The target is a putative endonuclease from bacteria.

Target sequence: MNATFYILYSNDADKYYIGHTTEPIKERLRKHLSNHDGFTAKYKDWTIIYTEEYATKELAYQRERQVKAWKSRKKIARFFFYF

Starting antibody Fv, with heavy (HC) and light (LC) chains each numbered sequentially: VH: QVQLPESGPRLVKPSETLSLTCSVSGESISDNGVSYTWIRQHPGKGLEWIGNIYLFGFTNYSPSLKTRLTISIDTSKNQFYLRLNSATAADTAVYYCAREEATEKGSFDGQRGMGVWGQGTTVTVSS VL: DIVMTQSPLSLPVTPGEPASISCRSSQSLLDSDGINFLDWYLQKPGQSPQLLIYLASKRASGVPDRFSGSGSGTYFTLKISRVEAEDVGVYYCMQSNEDPDTFGQGTKVEIK

Folding the sequences together gives this model.
């Protein structure tokens, strides 16, 4: 596997983040938690709640764009947040 | 057979917090492919969705109640909760908990709506 | 919020008669995959609501086949082919396509 599609969630922010990476997912999470100018920088409780593995970066990015195009918190909840 | 009995005080004074518990029996609140929902019904009126909760504490609230509302879960007790702060007479209702089913985690075609409901509990907000 | 409008609000019936209830939404209930997030519930007198139809047309477990749902987008219909005495109560449509979930006003079905 060469790339990871992933979703982060912060309870404190009540927000999710959708991304992809070619890095090990734990290193990507560490970068999200560091103090940078990103969407995720304000909160320290971001966790990885979902991953999918892809053979290429391009495939993982395509999945990211597909899921972002839903523009629906409810569909995100239904696909990725059920118990 | 899944059951969702609601419990909590039947009488709440104005300005106090309305607090209810939904006890889940017949399944574990963990990796069971569902979400849990609170719904209320005012005397002689229709149904009103209050909010729901998903895994990881992912919650959604009715905009009209959002500023006073907290829904939470305790998986170790197999319960989920409703807290509605600053109660008024307008909060008098029968409160139901319900569970929205899905057949496969992460699958869209398995959803079945709210297939299991509690029996309801009447809460009166009165001085 | 998506407004759900039911018609009629009161429906007196004779047992054995067909019944039809309509539900209209203020915007489409089709999601990005073309699925209609429209459910029908029955609340019998003194009982909790029970699911009859989900995803516009699918019968919930244990629901008799005299109940059927149809429609798409903004207009939906629940039909009872032959009403029985046990079918009295208030019928609600509900959308779950966008938060908040919203119900119609209810249709009271009663024996005339």
């Amino acid at each position: 596997m060469n790339a990871t599609f992933y979703i982060l969630y912060s309870n404190d922010a009540d927000k999710y983040y959708i991304g992809h990476t070619t890095e090990p997912i734990k290193e990507r999470l560490r970068k999200h938690l560091s103090n940078h100018d990103g969407f995720t920088a304000k909160y320290k409780d971001w966790t990885i709640i979902y991953t999918e593995e892809y053979a290429t970066k391009e495939l993982a990015y395509q999945r990211e764009r597909q899921v972002k195009a839903w523009k629906s918190r409810k569909k995100i909840a239904r696909f990725f947040f059920y118990f | 057979q899944v059951q969702l009995p609601e419990s909590g005080p039947r009488l709440v004074k104005p300005s106090e917090t309305l607090s209810l518990t939904c006890s889940v029996s017949g399944e574990s609140i963990s990796d069971n492919g569902v979400s849990y929902t609170w719904i209320r019904q005012h005397p002689g009126k229709g149904l009103e969705w209050i909010g729901n909760i998903y895994l990881f504490g992912f919650t959604n609230y009715s905009p009209s109640l959002k500023t006073r509302l907290t829904i939470s879960i305790d998986t170790s007790k197999n319960q989920f909760y409703l807290r509605l702060n600053s109660a008024t007479a307008a909060d008098t209702a029968v409160y139901y908990c319900a569970r929205e089913e899905a057949t496969e985690k992460g699958s869209f075609d398995g959803q079945r709506g709210m297939g299991v409901w509690g029996q309801g509990t009447t809460v009166t907000v009165s001085s | 919020d998506i407004v759900m409008t039911q018609s009629p609000l009161s429906l007196p019936v004779t047992p054995g008669e067909p019944a039809s209830i309509s539900c209209r939404s203020s915007q489409s209930l089709l999601d990005s995959d073309g699925i209609n997030f429209l459910d029908w519930y029955l609340q019998k007198p003194g009982q909790s609501p029970q699911l009859l139809i989900y995803l516009a047309s699918k019968r919930a477990s244990g629901v008799p086949d005299r109940f059927s749902g149809s429609g798409s987008g903004t207009y939906f219909t629940l039909k009872i082919s032959r009403v029985e005495a046990e079918d009295v109560g208030v019928y609600y449509c509900m959308q779950s396509n966008e938060d908040p979930d919203t119900f119609g006003q209810g249709t009271k079905v009663e024996i005339k």

Nothing here is measured in a lab: every structure and every effect is a computed prediction.

Can you tell me whether LC phenylalanine 37 to tyrosine improves predicted affinity? No, it drops. LC Phe37, in CDR-L1, rests against the target's Arg78, and the mutant has no reliably modelled placement. The added hydroxyl may be hard to accommodate there.

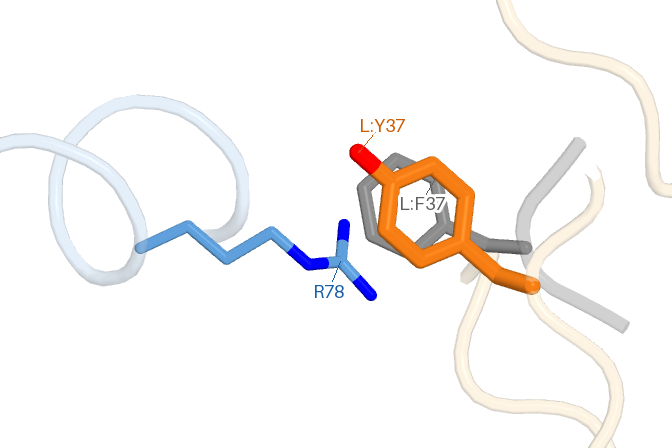
LC phenylalanine 37 to tyrosine beside target Arg78, with the old side chain gray, the new one orange and the target's residues blue. Here and below, any dashes link polar atoms that lie close in one sampled model; only those that persist from model to model count as bonds in the text.

With HC threonine 59 to tyrosine, is predicted binding stronger or weaker? Weaker. This CDR-H2 threonine only grazes target Arg73, and with tyrosine the model cannot settle on a complex. So light a contact offers little explanation.

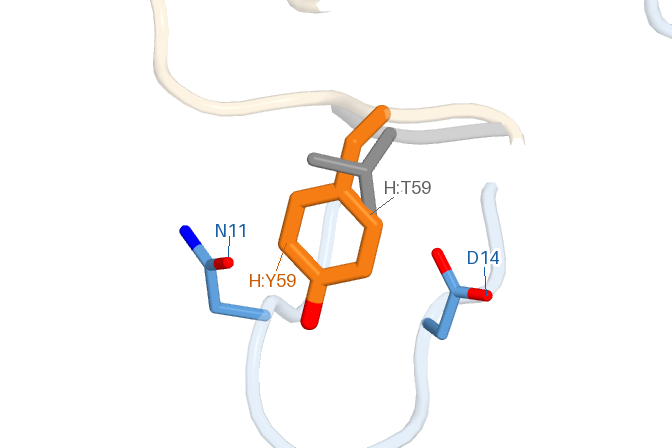
HC threonine 59 to tyrosine, laid onto the earlier pose, near target Asn11 and Asp14.

Up, down or flat: where does HC serine 35 to phenylalanine send predicted binding? Down. The CDR-H1 serine just brushes target Tyr82, whereas the ring meets target Lys74 and Ala77 in a shifted pose. New contacts form, but HC Ile29, Asn32 and Gly33 all release the target's last residue, Phe83, apparently a poor exchange.

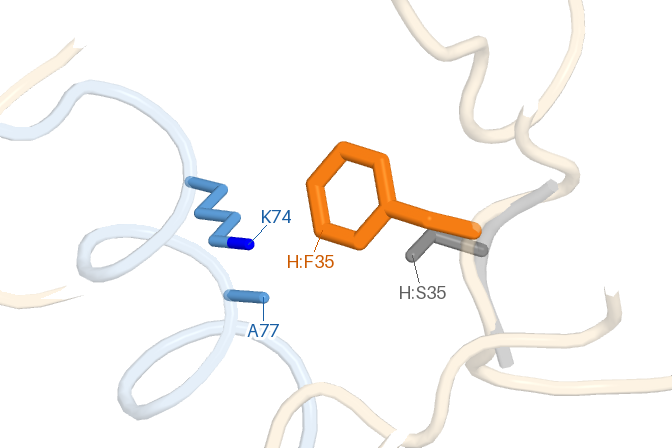
HC serine 35 to phenylalanine near target Lys74 and Ala77, with the old binder laid onto the new pose.

True or false: HC asparagine 32 to glutamine, leucine 55 to alanine and phenylalanine 108 to leucine together favor binding in the model? False; they disfavor it. Beforehand, HC Asn32 and Leu55 make backbone hydrogen bonds to target Phe83 and Phe81 respectively, while HC Leu55 and Phe108 lie against the target's aromatic end. The mutant cannot be placed reliably. Lost hydrophobic bulk may matter, but we cannot single out a substitution.

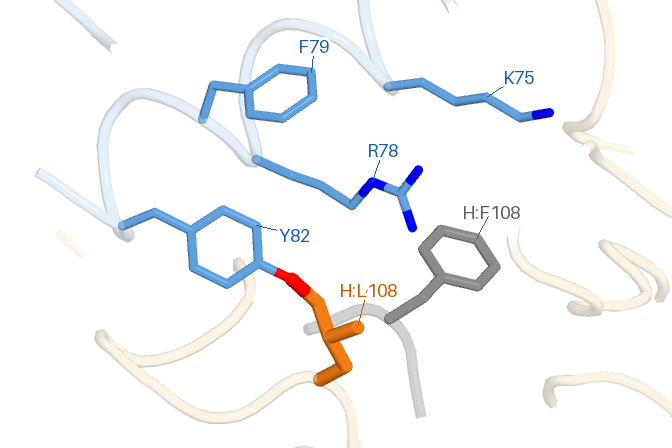
HC phenylalanine 108 to leucine near target Lys75, Arg78, Phe79 and Tyr82.

Does HC asparagine 32 to methionine tighten or loosen the modelled complex? It loosens it, leaving the pose uncertain. The original bond to target Phe83 uses the backbone, which methionine also has, so the side chain may act indirectly, by shaping CDR-H1.

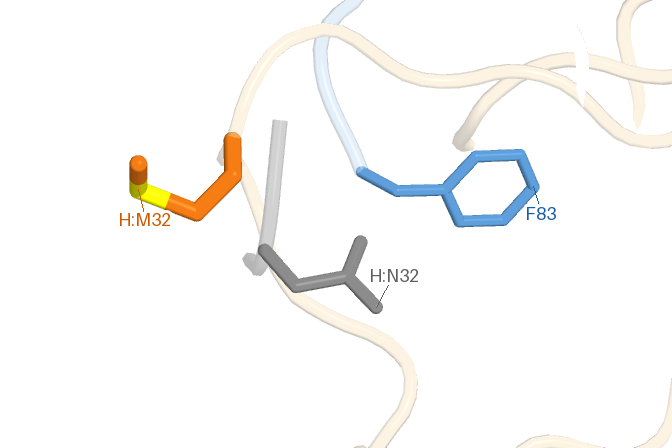
HC asparagine 32 to methionine near target Phe83.

Do HC serine 30 to threonine, glycine 106 to valine and glutamine 111 to leucine hurt predicted binding? No, they help, and this mutant becomes the working design. HC Thr30 leans on target Phe83, which serine only skimmed. In CDR-H3, HC Val106 trades glycine's backbone bond with target Phe79 for contact with target Tyr82. HC Leu111 gives up hydrogen bonds to target Arg78 and Tyr82 but stays against the arginine, joined by HC Val34 and Tyr54, while CDR-H1 loses part of its hold on target Phe83. Nonpolar packing plausibly repays the lost bonds, though the credit belongs to the set.

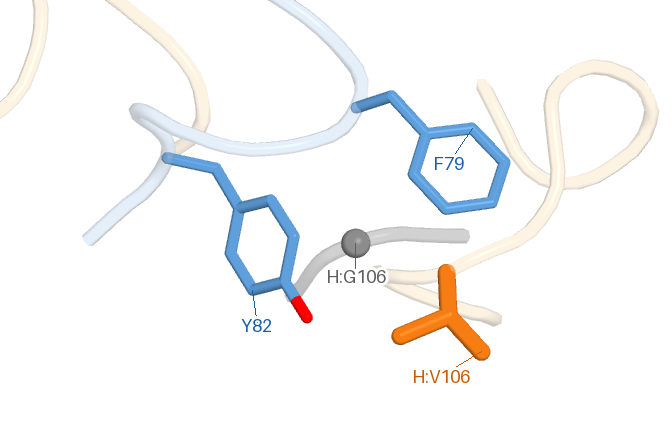
HC glycine 106 to valine near target Phe79 and Tyr82.

Would you say that HC phenylalanine 108 to proline improves predicted affinity? No, it falls. In the working design this CDR-H3 ring reaches target Trp70, Lys75 and Phe79, and proline retains only Phe79. HC Tyr54 and Phe56 also lose target Phe81. Proline's short reach and constrained backbone could both contribute.

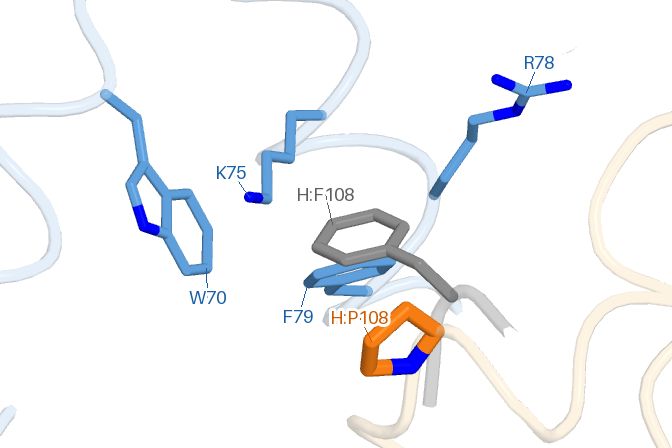
HC phenylalanine 108 to proline near target Trp70, Lys75, Arg78 and Phe79.

Now put LC phenylalanine 37 to tyrosine into the current working design: stronger or weaker predicted binding? Weaker. The ring moves from target Arg78 to Lys75, the pose shifts, and HC Gly33 and Tyr36 lose target Phe83. Seeing a decline in both backgrounds suggests that this site prefers a ring without the hydroxyl.

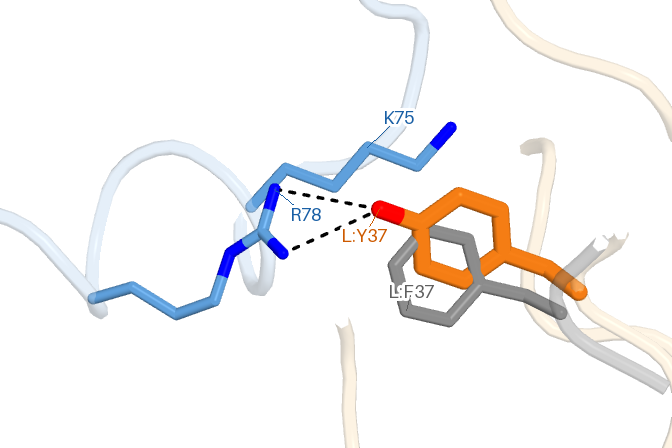
LC phenylalanine 37 to tyrosine near target Lys75 and Arg78, with the old binder laid onto the new pose.

Take HC glycine 33 to phenylalanine, HC glutamate 100 to threonine and LC glutamate 98 to tyrosine: is predicted binding up, down or flat? Sharply down, with no dependable pose. HC Gly33 had bonded to the backbone of target Phe83, HC Glu100 formed a salt bridge with target Arg78, and LC Glu98 lay at the fringe of target Lys74. Removing negative charge beside this basic helix could be costly, as could crowding the glycine's place.

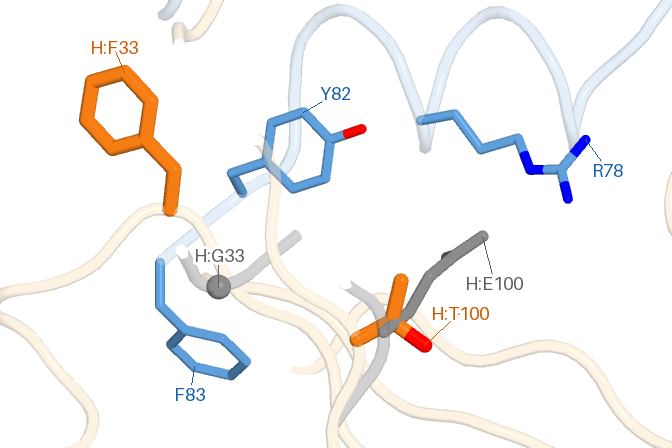
HC glycine 33 to phenylalanine and glutamate 100 to threonine near target Arg78, Tyr82 and Phe83.

True or false: HC glycine 33 to phenylalanine, HC glycine 57 to leucine and LC serine 96 to leucine should favor modelled binding? False; they strongly disfavor it, and no convincing complex emerges. HC Gly57 had sat lightly against target Tyr9 and Asn11, and LC Ser96 hydrogen-bonded to target Arg78 through both backbone and side chain. Leucine lacks that hydroxyl, and either glycine may be needed for its loop's shape. HC Phe33 appears in both of these steep declines, but is never tested alone.

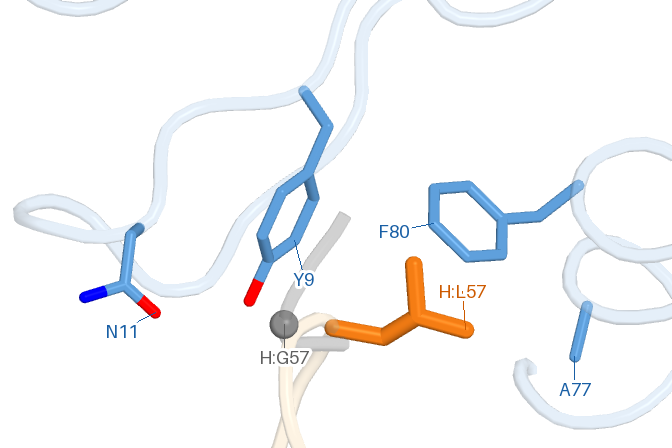
HC glycine 57 to leucine near target Tyr9, Asn11, Ala77 and Phe80.

Do HC asparagine 60 to proline, HC leucine 111 to phenylalanine and LC phenylalanine 37 to leucine tighten or loosen the computed complex? They loosen it. HC Pro60 touches target Arg73 without asparagine's hydrogen bond, and HC Thr59 loses its backbone bond there. HC Phe111 adds target Phe79 to its Arg78 contact, but LC Leu37 scarcely reaches that arginine, and HC Val34 and Tyr54 leave it. CDR-H1 regains contacts with target Phe83, seemingly too little to offset a weaker hold on the arginines.

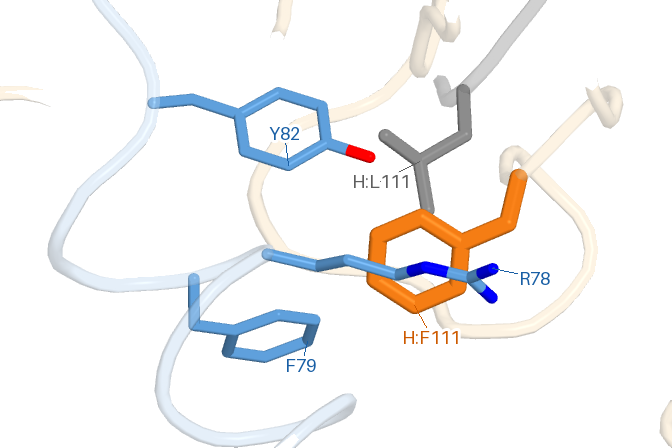
HC leucine 111 to phenylalanine near target Arg78, Phe79 and Tyr82.

Does HC tyrosine 54 to isoleucine hurt predicted binding? Yes, it does. The CDR-H2 tyrosine spans target Ala77, Arg78 and Phe81, while isoleucine keeps only Ala77. The pose shifts, and HC Gly33 and Tyr36 come away from target Phe83. A broad, flat ring probably bridges the target's helix and tail better than a short branched chain.

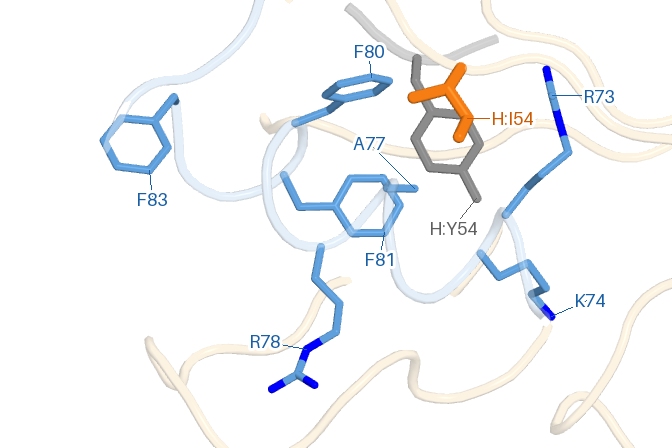
HC tyrosine 54 to isoleucine near target Ala77, Arg78 and Phe81.

Could you tell me whether HC tyrosine 36 to leucine improves predicted affinity? Yes, it does, and the substitution joins the working design. Both side chains contact target Phe83 from CDR-H1, and elsewhere HC Leu55 loses its packing against target Phe81. The contacts do not explain the gain, though a smaller nonpolar group may fit the terminal ring more comfortably.

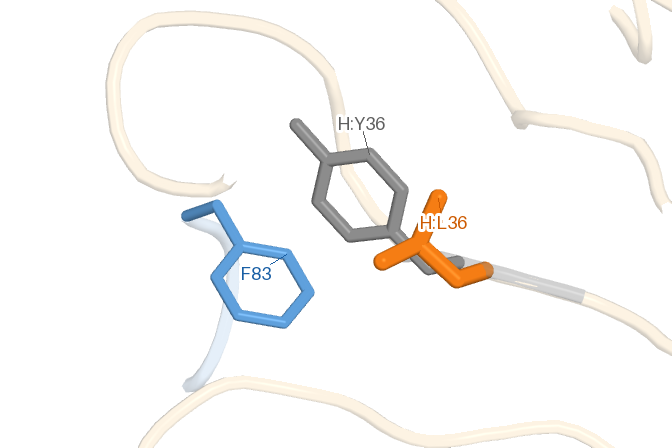
HC tyrosine 36 to leucine beside target Phe83.

Choose a word for predicted binding after HC leucine 55 to tyrosine: stronger or weaker? Much weaker. The tyrosine still touches target Phe83, but the backbone hydrogen bond to target Phe81 disappears. HC Phe56 also loses its bond to target Asn11, and HC Phe58 its contact with target Phe81. A rigid ring here may push CDR-H2 out of alignment.

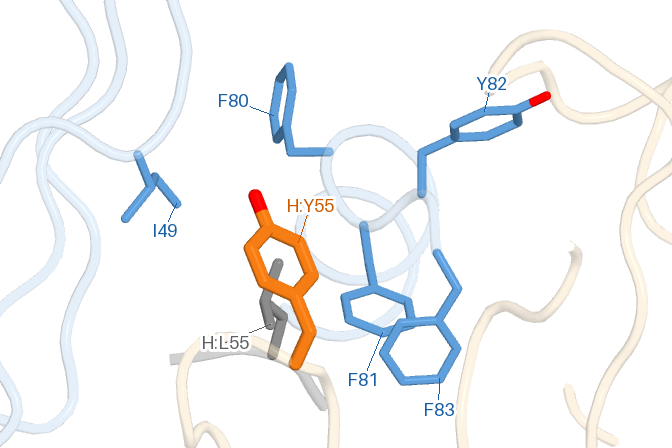
HC leucine 55 to tyrosine near target Ile49, Phe81, Tyr82 and Phe83.

Up, down or flat for predicted binding with HC tyrosine 54 to valine, phenylalanine 56 to serine and phenylalanine 58 to tyrosine? Far down, and the model finds no trustworthy placement. The original rings all meet target Phe81, with HC Phe56 also covering target Ile49, and HC Phe58 target Tyr9, Tyr16, Arg73 and Ala77. Stripping away much of this aromatic cluster is a likely cause, although the individual effects cannot be separated.

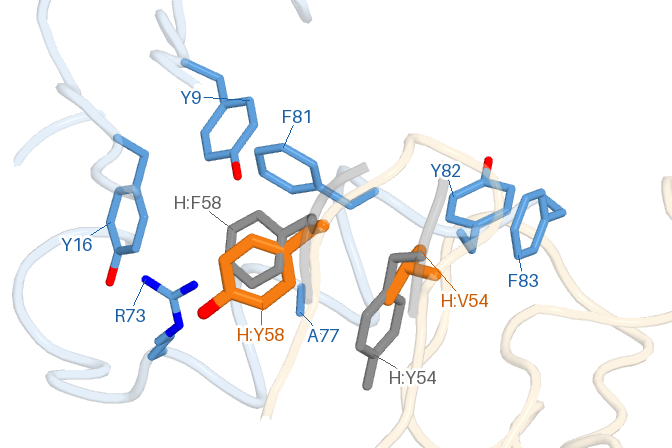
HC phenylalanine 58 to tyrosine and tyrosine 54 to valine, laid onto the earlier pose, near target Tyr9, Tyr16, Arg73, Ala77 and Phe81.

True or false: the model favors binding with HC leucine 55 to arginine? True, and we carry it into the working design. Arginine preserves the backbone bond to target Phe81 and extends leucine's packing from target Phe83 to Phe81 and Tyr82 as well. Its long, flexible chain can presumably follow these rings without disturbing the backbone as tyrosine seems to, and its positive charge may suit their aromatic faces.

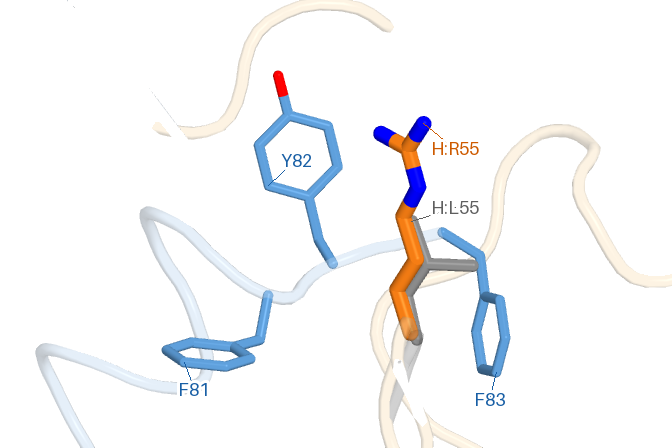
HC leucine 55 to arginine near target Phe81, Tyr82 and Phe83.

Does HC glutamate 104 to tyrosine tighten or loosen the modelled complex? Neither; it is essentially unchanged, so glutamate stays. Neither side chain makes a lasting target contact from this CDR-H3 position, and HC Val106 losing target Tyr82 has no clear cost.

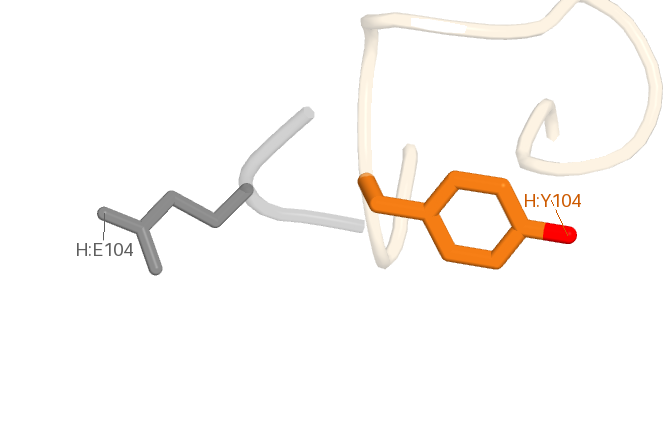
HC glutamate 104 to tyrosine, with no target residue close enough to be drawn.

The best design overall carries HC Thr30, Leu36, Arg55, Val106 and Leu111. It is predicted to bind far better than the start, with a confidently modelled interface, although HC Thr30 is no longer among its main contacts.

Final sequence: VH: QVQLPESGPRLVKPSETLSLTCSVSGESITDNGVSLTWIRQHPGKGLEWIGNIYRFGFTNYSPSLKTRLTISIDTSKNQFYLRLNSATAADTAVYYCAREEATEKVSFDGLRGMGVWGQGTTVTVSS VL: DIVMTQSPLSLPVTPGEPASISCRSSQSLLDSDGINFLDWYLQKPGQSPQLLIYLASKRASGVPDRFSGSGSGTYFTLKISRVEAEDVGVYYCMQSNEDPDTFGQGTKVEIK

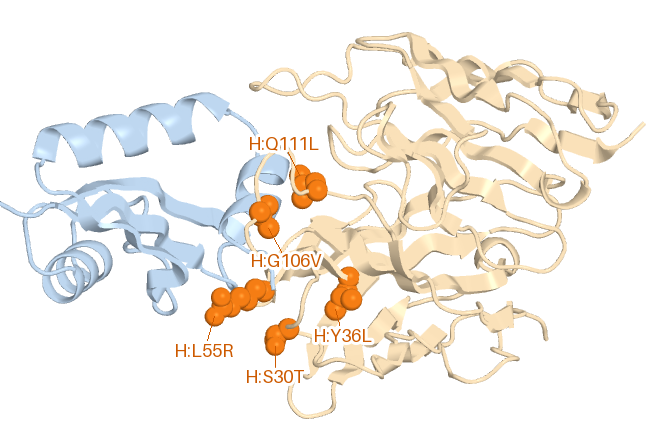
The whole final complex, with the target pale blue, the binder pale orange and side chains that differ from the start as orange spheres.

So what does this target want? At its aromatic tail, Phe81 to Phe83, the predictions favor backbone hydrogen bonds from HC Gly33 and Arg55, with leucine at HC 36 and a long, flexible side chain at HC 55. They favor keeping the rings of HC Tyr54, Phe56 and Phe58 around target Phe81, and HC Phe108 against target Phe79.

Along the target's basic helix, the favored design pairs charge with packing. LC Asp31 and Asp33 meet target Lys75, LC Asp99 and Asp101 meet target Lys74, and HC Asn60 hydrogen-bonds to target Arg73, though none of these is tested alone. Target Arg78 takes a salt bridge from HC Glu100, hydrogen bonds from LC Ser96, and nonpolar cover from LC Phe37 and HC Leu111.

The predictions argue against tyrosine at LC 37, HC 55 or HC 59, phenylalanine at HC 35, methionine at HC 32, and shrinking the rings at HC 54 or 108. More tentatively, they discourage crowding the loop glycines or removing the polar partners of the target's arginines.